The target is a bacterial glucose-1-phosphate thymidylyltransferase, with this sequence: MKGIILAGGSGTRLYPITKSISKQLVPVYDKPMIYYPLTTLIYSGINEIAIISTPKDLPAFEELLGNGQKYGCKFTYLVQEVPNGLAQAFVIAEDFIGQDKVCLVLGDNIFQMKINNLRDCQNVEGSIVFGYHVNDPQRYGVVEFDNDKNVISIEEKPKNPKSNYAIPGLYFYDNSILEVAKNLKPSKRGEYEITDVNKHYLENKRLKVKLLGRGTVWLDTGTFDSLMQANNYVEVIEKRQGRKIGCIEEASYRMGLIDKSQLHDLAKELLNSGYGKYLLSI

We begin with this 68-residue minibinder: GVRAELREFRRQLAQQSTREEFARLFLQYLQRMKREYGSADLSGAIEAEIADVAEQMQRAFLRAHIGQ

Backbone model:
């Protein structure tokens, strides 16, 4: 299975600040935002990852992350010229995906969840997405269930949501996604919508929705307030537990992509910080 | 005004040395600019200065992660 991080567009809510920077390289507590979806992919058992961004922002991602070898990964950098919808990620990444199954994660989404919930998705046939209970479901794609927990409908940003179950920016597909995305028609707003992809799988009875329980955290950073909430969440948890969230080096080590000697080599470059000291302690 | 705040943030940025310090200052900058000027009708020159300081904050923060 290959992974895609979509790290383009969506800087306008922080305008004018984001005019010259990528949002996904802004800190969440002590780490660049992109570290969090990267760790989600690594814990899903994925070490071949494409990072999709604009021509303007992509050099900064490449400078930060390199080719991925130091993390036991392989990073590929792909250009999206225009932010014309999430589903275009699969068209852009077609050659990268090849014949593999694929996971798409949004570069501004943060997950703290049990690894088994992620790794079980490697066996996807059609589509696997998640349902997460929120108090503001109208901001998202919303899934409706019948009394037997069967998926009835999916609506993008409905004015009158039929449930409180939002679909987070974490999506698993088999290789059929390449054909689905190529044949997708743009929405009325001119975008290639991920919700329309998921509706296709629903209509063909190939969509699975996994419900996330109260122990799971999903945070998006789509607004400035949600970015600050994510910062506060990570700070409180790390200070309370003494364990980092979104630590790529730890994820790579725990998933067996690097050994302890390689982890300590990474830590040596960071010893002027609490981060490097943390890496030595695990 | 805004330009005096921007000079102060540039001065503070020059005093930072750790990843955690750069992250904290960068987040403080984002919060301050959004809270005080997020809905303000600013000139193009001032908007460019705000964006320039944001770029300086990001560059310093990311360099601290790359390991020099």
């Amino acid at each position: 299975m290959k992974g895609i991080i979509l790290a383009g567009g969506s800087g306008t809510r922080l305008y004018p600040i984001t005019k010259s920077i990528s949002k996904q390289l802004v800190p969440v507590y002590d780490k660049p935002m992109i570290y969090y979806p990267l760790t989600t992919l690594i814990y899903s058992g994925i070490n071949e990852i494409a990072i999709i961004s604009t021509p303007k922002d992509l050099p900064a991602f490449e400078e930060l992350l390199g080719n991925g070898q130091k993390y036991g990964c392989k990073f590929t950098y792909l250009v999206q010229e225009v932010p014309n919808g999430l589903a275009q990620a699969f068209v852009i990444a077609e050659d990268f995906i090849g014949q593999d199954k694929v996971c798409l994660v949004l570069g501004d989404n943060i997950f703290q969840m049990k690894i088994n919930n992620l790794r079980d998705c490697q066996n996807v046939e059609g589509s696997i997405v998640f349902g997460y209970h929120v108090n503001d479901p109208q901001r998202y794609g919303v899934v409706e269930f019948d009394n037997d927990k069967n998926v009835i409908s999916i609506e993008e940003k409905p004015k009158n949501p039929k449930s409180n179950y939002a679909i987070p920016g974490l999506y698993f597909y088999d290789n059929s996604i390449l054909e689905v995305a190529k044949n997708l028609k743009p929405s009325k707003r001119g975008e290639y919508e991920i919700t329309d992809v998921n509706k296709h799988y629903l209509e063909n009875k190939r969509l699975k929705v996994k419900l996330l329980g109260r122990g799971t955290v999903w945070l998006d950073t789509g607004t400035f307030d949600s970015l600050m909430q994510a910062n506060n969440y990570v700070e409180v948890i790390e200070k309370r537990q003494g364990r980092k969230i979104g630590c790529i080096e730890e994820a790579s080590y725990r998933m067996g992509l690097i050994d302890k000697s390689q982890l300590h080599d990474l830590a040596k470059e960071l010893l002027n910080s609490g981060y490097g000291k943390y890496l030595l302690s695990i | 005004g805004v330009r005096a705040e921007l000079r102060e943030f540039r001065r503070q940025l020059a005093q930072q040395s750790t990843r955690e310090e750069f992250a904290r200052l960068f987040l403080q900058y984002l919060q301050r600019m959004k809270r005080e000027y997020g809905s303000a009708d600013l000139s193009g020159a001032i908007e460019a200065e705000i964006a320039d300081v944001a770029e300086q904050m990001q560059r310093a923060f990311l360099r601290a992660h790359i390991g020099q």

The site is a largely nonpolar patch built from target loop residues P16, I17, I21, V26, P27 and P32, bordered by F224, L64 and the stretch from S273 to Y275. The binder covers it with its second and third helices. Every structure and binding effect we discuss is computed, and nothing has been measured. Each new design is built from the best so far, our working design, and compared with it.

## Design 1: A54N

We start with A54N in the binder's third helix, where alanine sits against target I17 and I21. The calculation strongly disfavors it, and we keep the starting design. The variant cannot be placed reliably on the target. A larger, polar amide probably has neither room nor hydrogen-bond partners between two isoleucines.

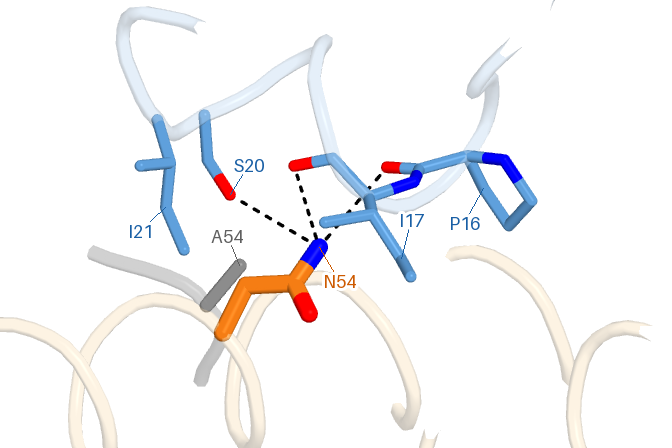
A54N near target P16, I17, S20 and I21, with the old side chain gray, the new one orange and target residues blue, as in all close-ups. Dashes in these pictures mark polar contacts in a single prediction; only those that persist from model to model count as bonds in the text.

## Design 2: R19P+E55Q

Next comes a pair, R19P+E55Q. Binder R19, in the second helix, touches target S273 and Y275, while E55, in the third, grazes S20 and I21.

This is a better predicted binder and becomes the working design. Proline keeps only the S273 contact, and glutamine remains as peripheral as glutamate was. Proline may steady the beginning of its helix, but the contacts offer little explanation, and we cannot divide the credit.

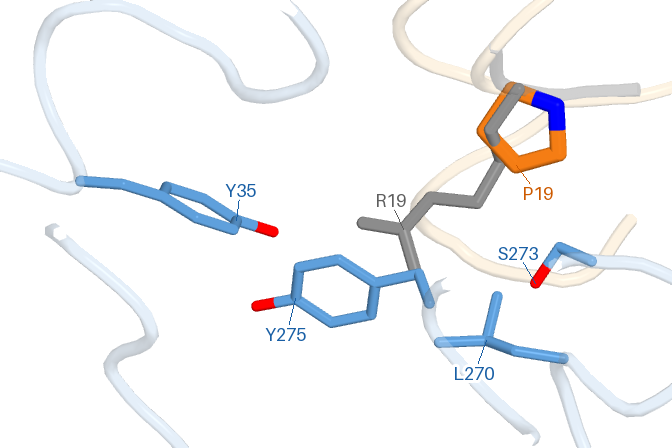
R19P beside target Y35, L270, S273 and Y275.

## Design 3: Q58K

Q58K replaces a third-helix glutamine that touches target I21 and L25 and hydrogen-bonds to the backbone of S22. Binding is predicted to diminish sharply, so glutamine stays. Lysine retains just the I21 contact. It likely suffers both from losing the hydrogen bond and from bringing a charge to a nonpolar surface.

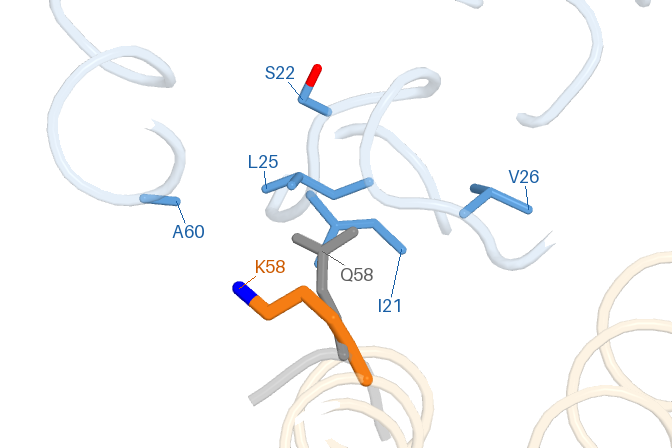
Q58K with target I21, S22, L25, V26 and A60.

## Design 4: F26Y

F26Y adds a hydroxyl to a second-helix ring that rests on target I21, V26 and P27. The result is a far poorer predicted binder, and we set it aside. No dependable model of the complex emerges, though we can infer that the hydroxyl would be crowded or buried without a partner.

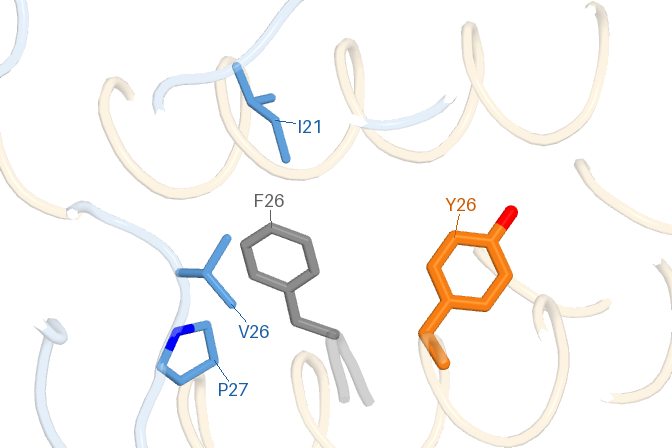
F26Y laid onto the earlier design's pose, with target I21, V26 and P27.

## Design 5: G67Q

Near the binder's C-terminus, G67Q replaces a loop glycine that only brushes target E269 and L270. Predicted binding is essentially unchanged, and we keep glycine. Glutamine hydrogen-bonds to target E249 and touches L266, E269 and L270. Perhaps such contacts earn little when they come from a flexible tail.

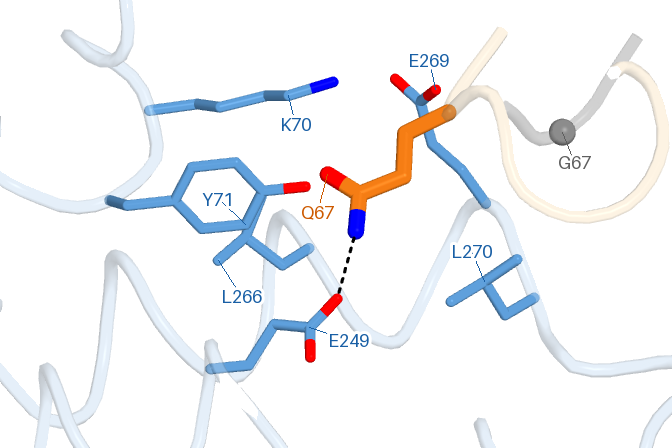
G67Q among target K70, Y71, E249, L266, E269 and L270.

## Design 6: F26M

With F26M we return to the ring over target I21, V26 and P27. The calculation has no real preference here, so phenylalanine remains. Methionine holds only the P27 contact. Set beside tyrosine, it suggests that this position tolerates a flexible nonpolar chain more readily than a longer ring with a polar tip.

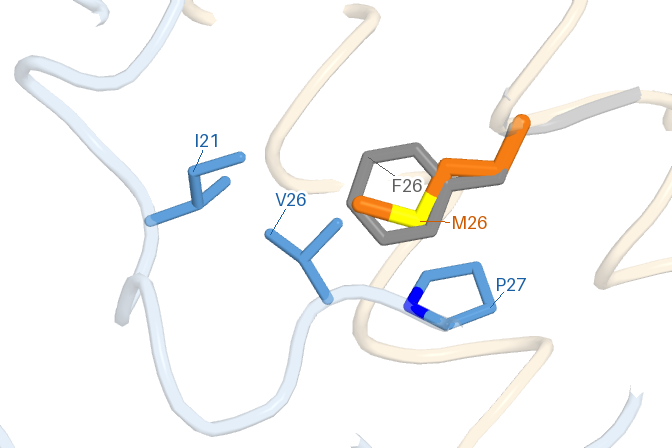
F26M facing target I21, V26 and P27.

## Design 7: K34H

K34H changes a second-helix lysine that lies against target F224. The substitution is predicted to boost binding, and we carry it forward.

Histidine keeps F224 and adds a hydrogen bond to the backbone of target Y15. Elsewhere, binder Y29 meets target I17, binder L42 meets P16, and binder E47 hydrogen-bonds to Y15. A compact ring that can both stack and hydrogen-bond plausibly helps this side of the binder settle onto the loop.

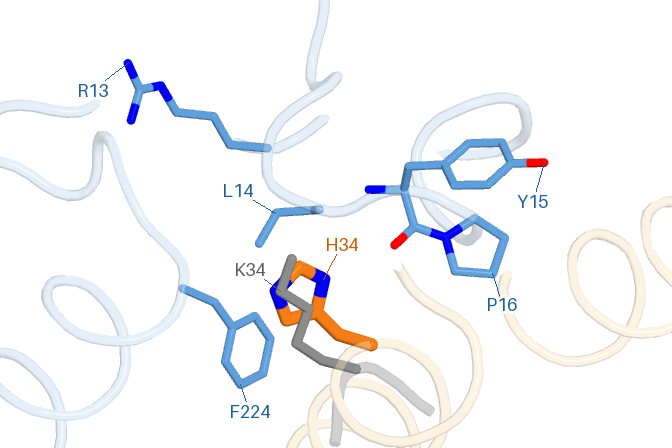
K34H with target R13, L14, Y15, P16 and F224.

## Design 8: E20K

E20K reverses a charge in the second helix. The glutamate hydrogen-bonds to the backbone of target G274 and Y275, but also lies near the like-charged D30.

The calculation disfavors the reversal, and glutamate stays. Lysine touches target Y29 and D30 and hydrogen-bonds to Y29, abandoning both backbone bonds. A carboxylate can accept hydrogen bonds from backbone amides, which lysine cannot, and that seems to outweigh the repulsion.

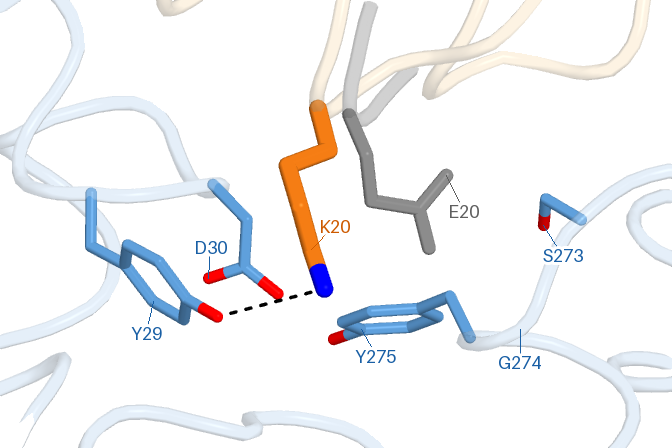
E20K near target Y29, D30, S273, G274 and Y275.

## Design 9: Q31L+F61R

Now consider Q31L+F61R. Binder Q31, in the second helix, touches target F224, and F61, in the third, spans target P27, D30, K31 and P32.

This pair is heavily disfavored by the calculation and is dropped. Its position on the target is too uncertain to read contacts from. Arginine may be ill suited to a spot between two prolines, but leucine could also be responsible.

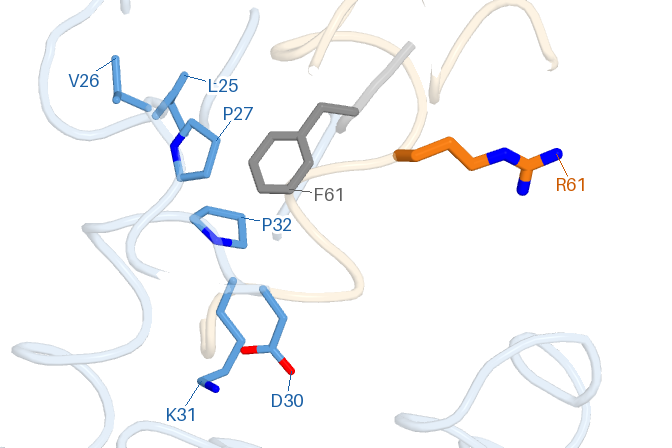
F61R laid onto the earlier design's pose, with target L25, V26, P27, D30, K31 and P32.

## Design 10: F26L+I66F

F26L+I66F alters the ring on target I21, V26 and P27, along with a third-helix isoleucine that touches target E63 and L64. We get a poorer predicted binder and adopt neither substitution.

Leucine reaches only P27, the new phenylalanine touches L64 and L270, and binder L62 loses target L25 and P32. Methionine shed the same contacts at position 26 without a penalty, so that loss alone is an unlikely explanation. Leucine's branched shape or the added bulk at 66 could be the cause.

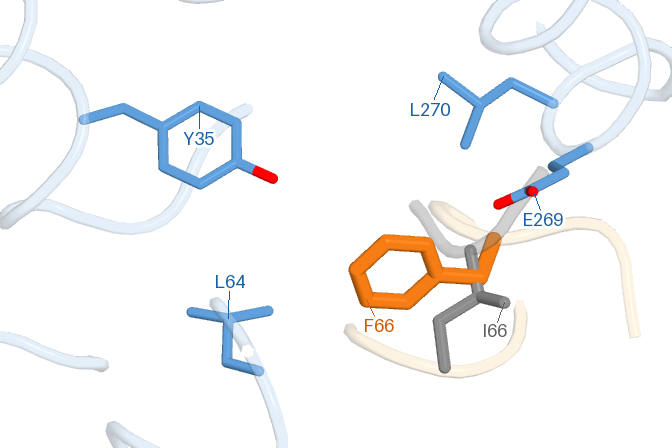
I66F, with the old binder laid onto the new pose, beside target Y35, L64, E269 and L270.

## Design 11: Q31L+F61M

Q31L+F61M revisits the glutamine on target F224 and the phenylalanine across P27, D30, K31 and P32. Predicted binding falls steeply, and the working design stands.

Methionine keeps all four contacts, and leucine adds target D225 and M228 to F224. However, the binder shifts, breaking P19's contact with target S273 and E20's bonds to G274 and Y275. Local gains may thus cost a distant anchor. Both designs with Q31L also remove F61, so we cannot separate their effects.

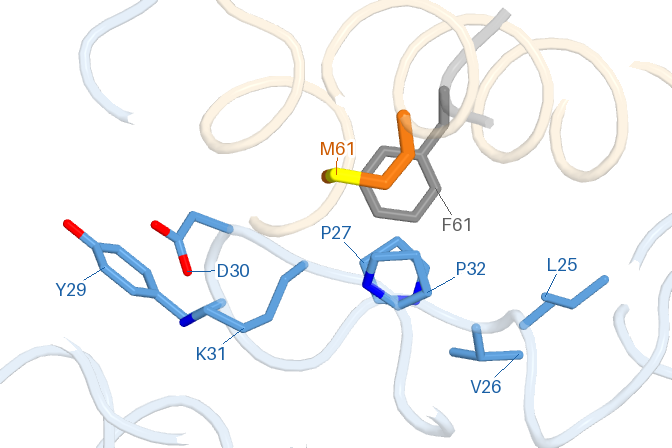
F61M with target L25, V26, P27, Y29, D30, K31 and P32.

## Design 12: Y37F

Y37F removes the hydroxyl from a second-helix tyrosine that skims target Y15 and P16. The prediction hardly moves, and we retain tyrosine. Phenylalanine makes no lasting target contact, suggesting a marginal position. Binder H34 also loses its bond to target Y15, a caution against crediting that bond alone for histidine's benefit.

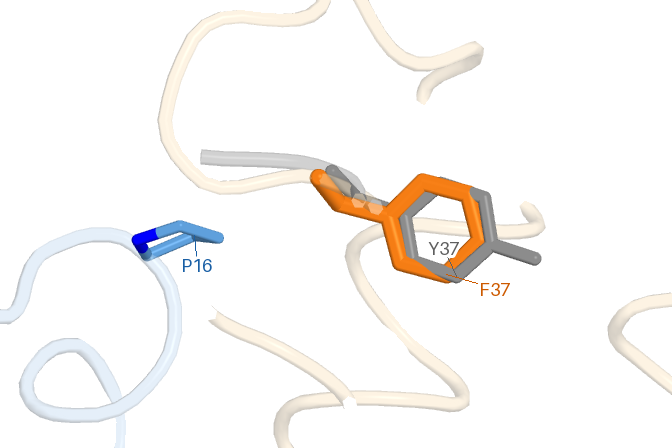
Y37F near target P16.

## Design 13: S39Q

S39Q lengthens a binder loop residue that has no persistent contact with the target. The calculation is indifferent, so serine stays. Glutamine finds no partner either and presumably faces solvent, although binder M33 gains a contact with target P16.

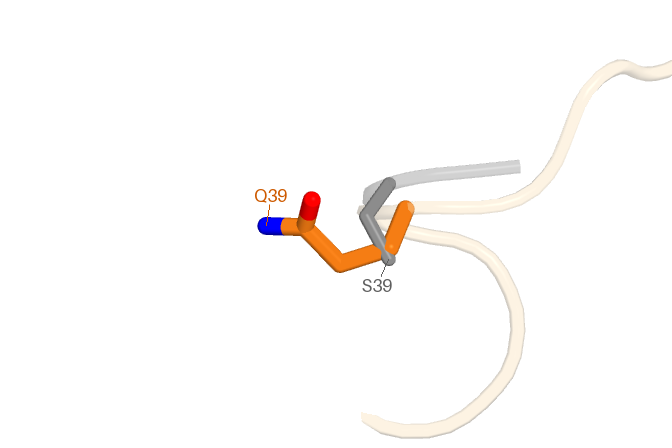
S39Q, with no target residue close enough to be drawn.

## Design 14: H65M

H65M replaces a third-helix histidine that hydrogen-bonds to the backbone of target D30 and touches K31 and P32. This substitution is favored by the calculation and joins the working design.

Methionine gives up the hydrogen bond and lies against target P32, Y35 and Y275. A flexible nonpolar chain probably suits this proline and these aromatic rings better, even though binder E47 loses a salt bridge to target K19.

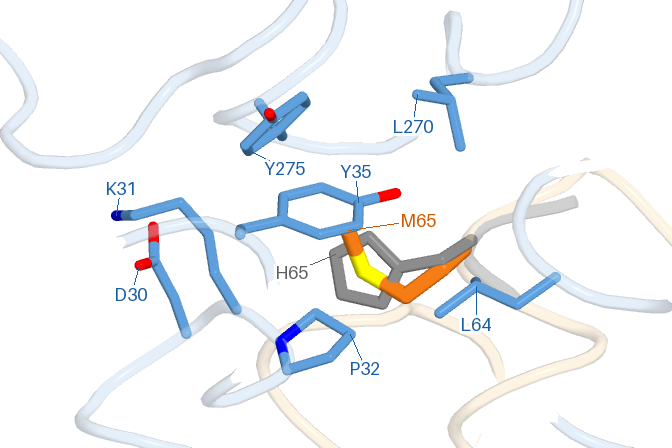
H65M among target D30, K31, P32, Y35, L64, L270 and Y275.

## Design 15: A23M

A23M enlarges a second-helix alanine that sits against target P27 and D30. It gives a much poorer predicted binder, so we keep alanine. Methionine touches the same two residues, while binder L30 loses target F224, F61 loses D30 and M65 loses Y275. The extra bulk probably props the surfaces apart.

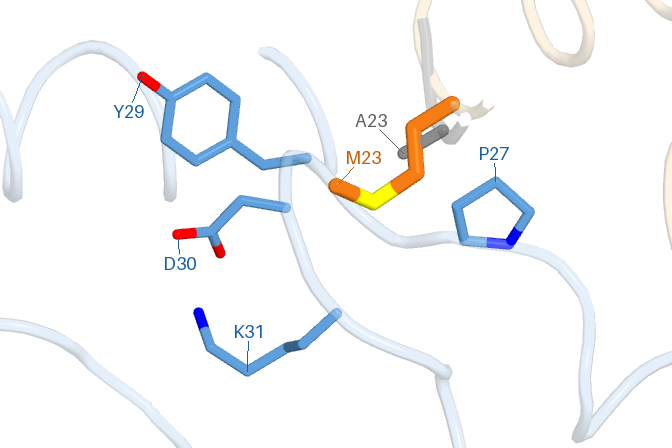
A23M against target P27, Y29, D30 and K31.

## Design 16: H34V+M65N

In H34V+M65N, we replace the histidine that engages target Y15 and F224, and the methionine on P32, Y35 and Y275. Together they are predicted to diminish binding, and neither is kept.

Valine touches target L14 and F224 but cannot hydrogen-bond through its side chain. The shorter, polar asparagine reaches only P32. Either change could account for the decline.

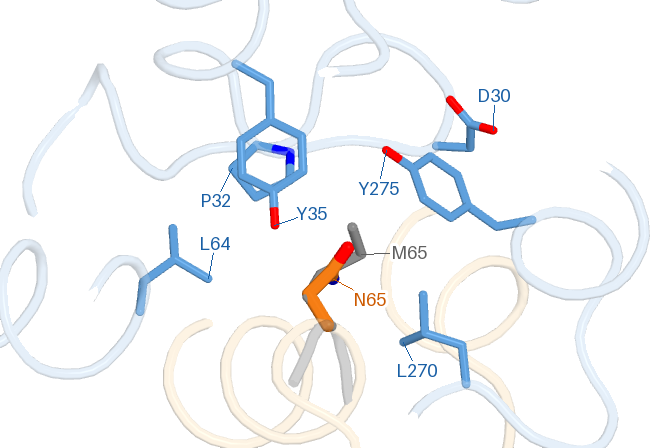
M65N with target D30, P32, Y35, L64, L270 and Y275.

## Design 17: Y29Q

Y29Q swaps a second-helix tyrosine of the binder that lightly contacts target I17. The calculation disfavors it, and tyrosine remains. Glutamine has no stable target contact, binder Q58 loses its bond to target S22, and L62 loses P32. The ring may help support the binder's helices, though its own slight contact does not explain the result.

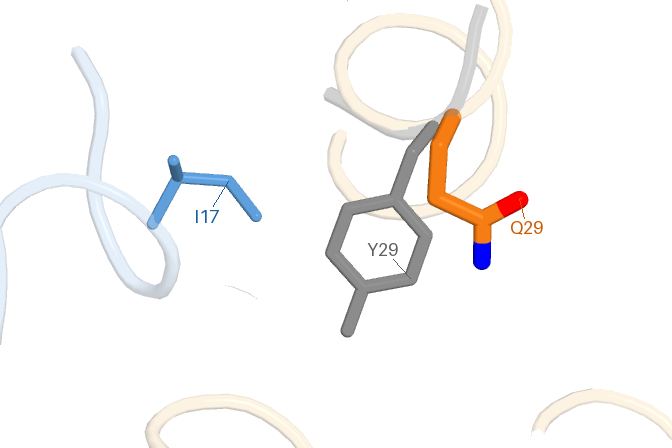
Y29Q near target I17.

## What the target wants

The best design overall is design 14, carrying R19P+E55Q+K34H+H65M. It is a far better predicted binder than the start, and its interface is modelled with confidence: GVRAELREFRRQLAQQSTPEEFARLFLQYLQRMHREYGSADLSGAIEAEIADVAQQMQRAFLRAMIGQ

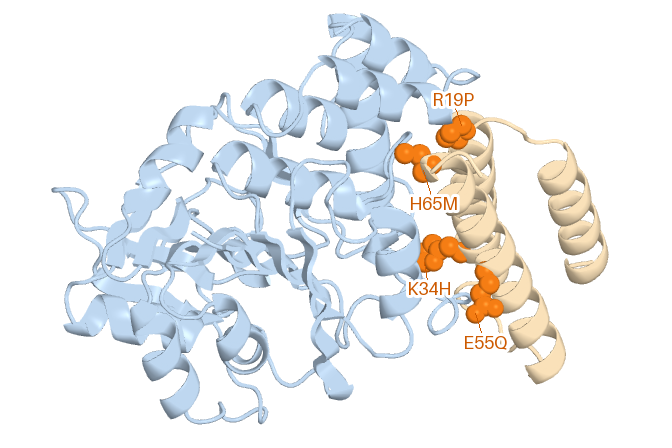
The final complex, with the target pale blue, the binder pale orange and side chains that differ from the start as orange spheres.

The predictions favor a nonpolar center, with binder F26, L30 and F61 covering target I17, I21, V26, P27 and P32. Methionine can stand in at 26, while L30 is untested and F61 is tested only alongside Q31L. They favor small side chains at the close-fitting positions 23 and 54, methionine at 65 to reach target Y35 and Y275, and histidine at 34 between target Y15 and F224.

Around this center, the calculation prefers polar groups that meet the target's backbone: E20 with G274 and Y275, and Q58 with S22. It also prefers keeping binder Y29, and favors P19 and Q55 as a pair. The substitutions tried at 37, 39 and 67 make little difference. For predicted binding, avoid extra bulk at 23 or 54, a tyrosine hydroxyl at 26, lysine at 20 or 58, and replacing Q31 and F61 together.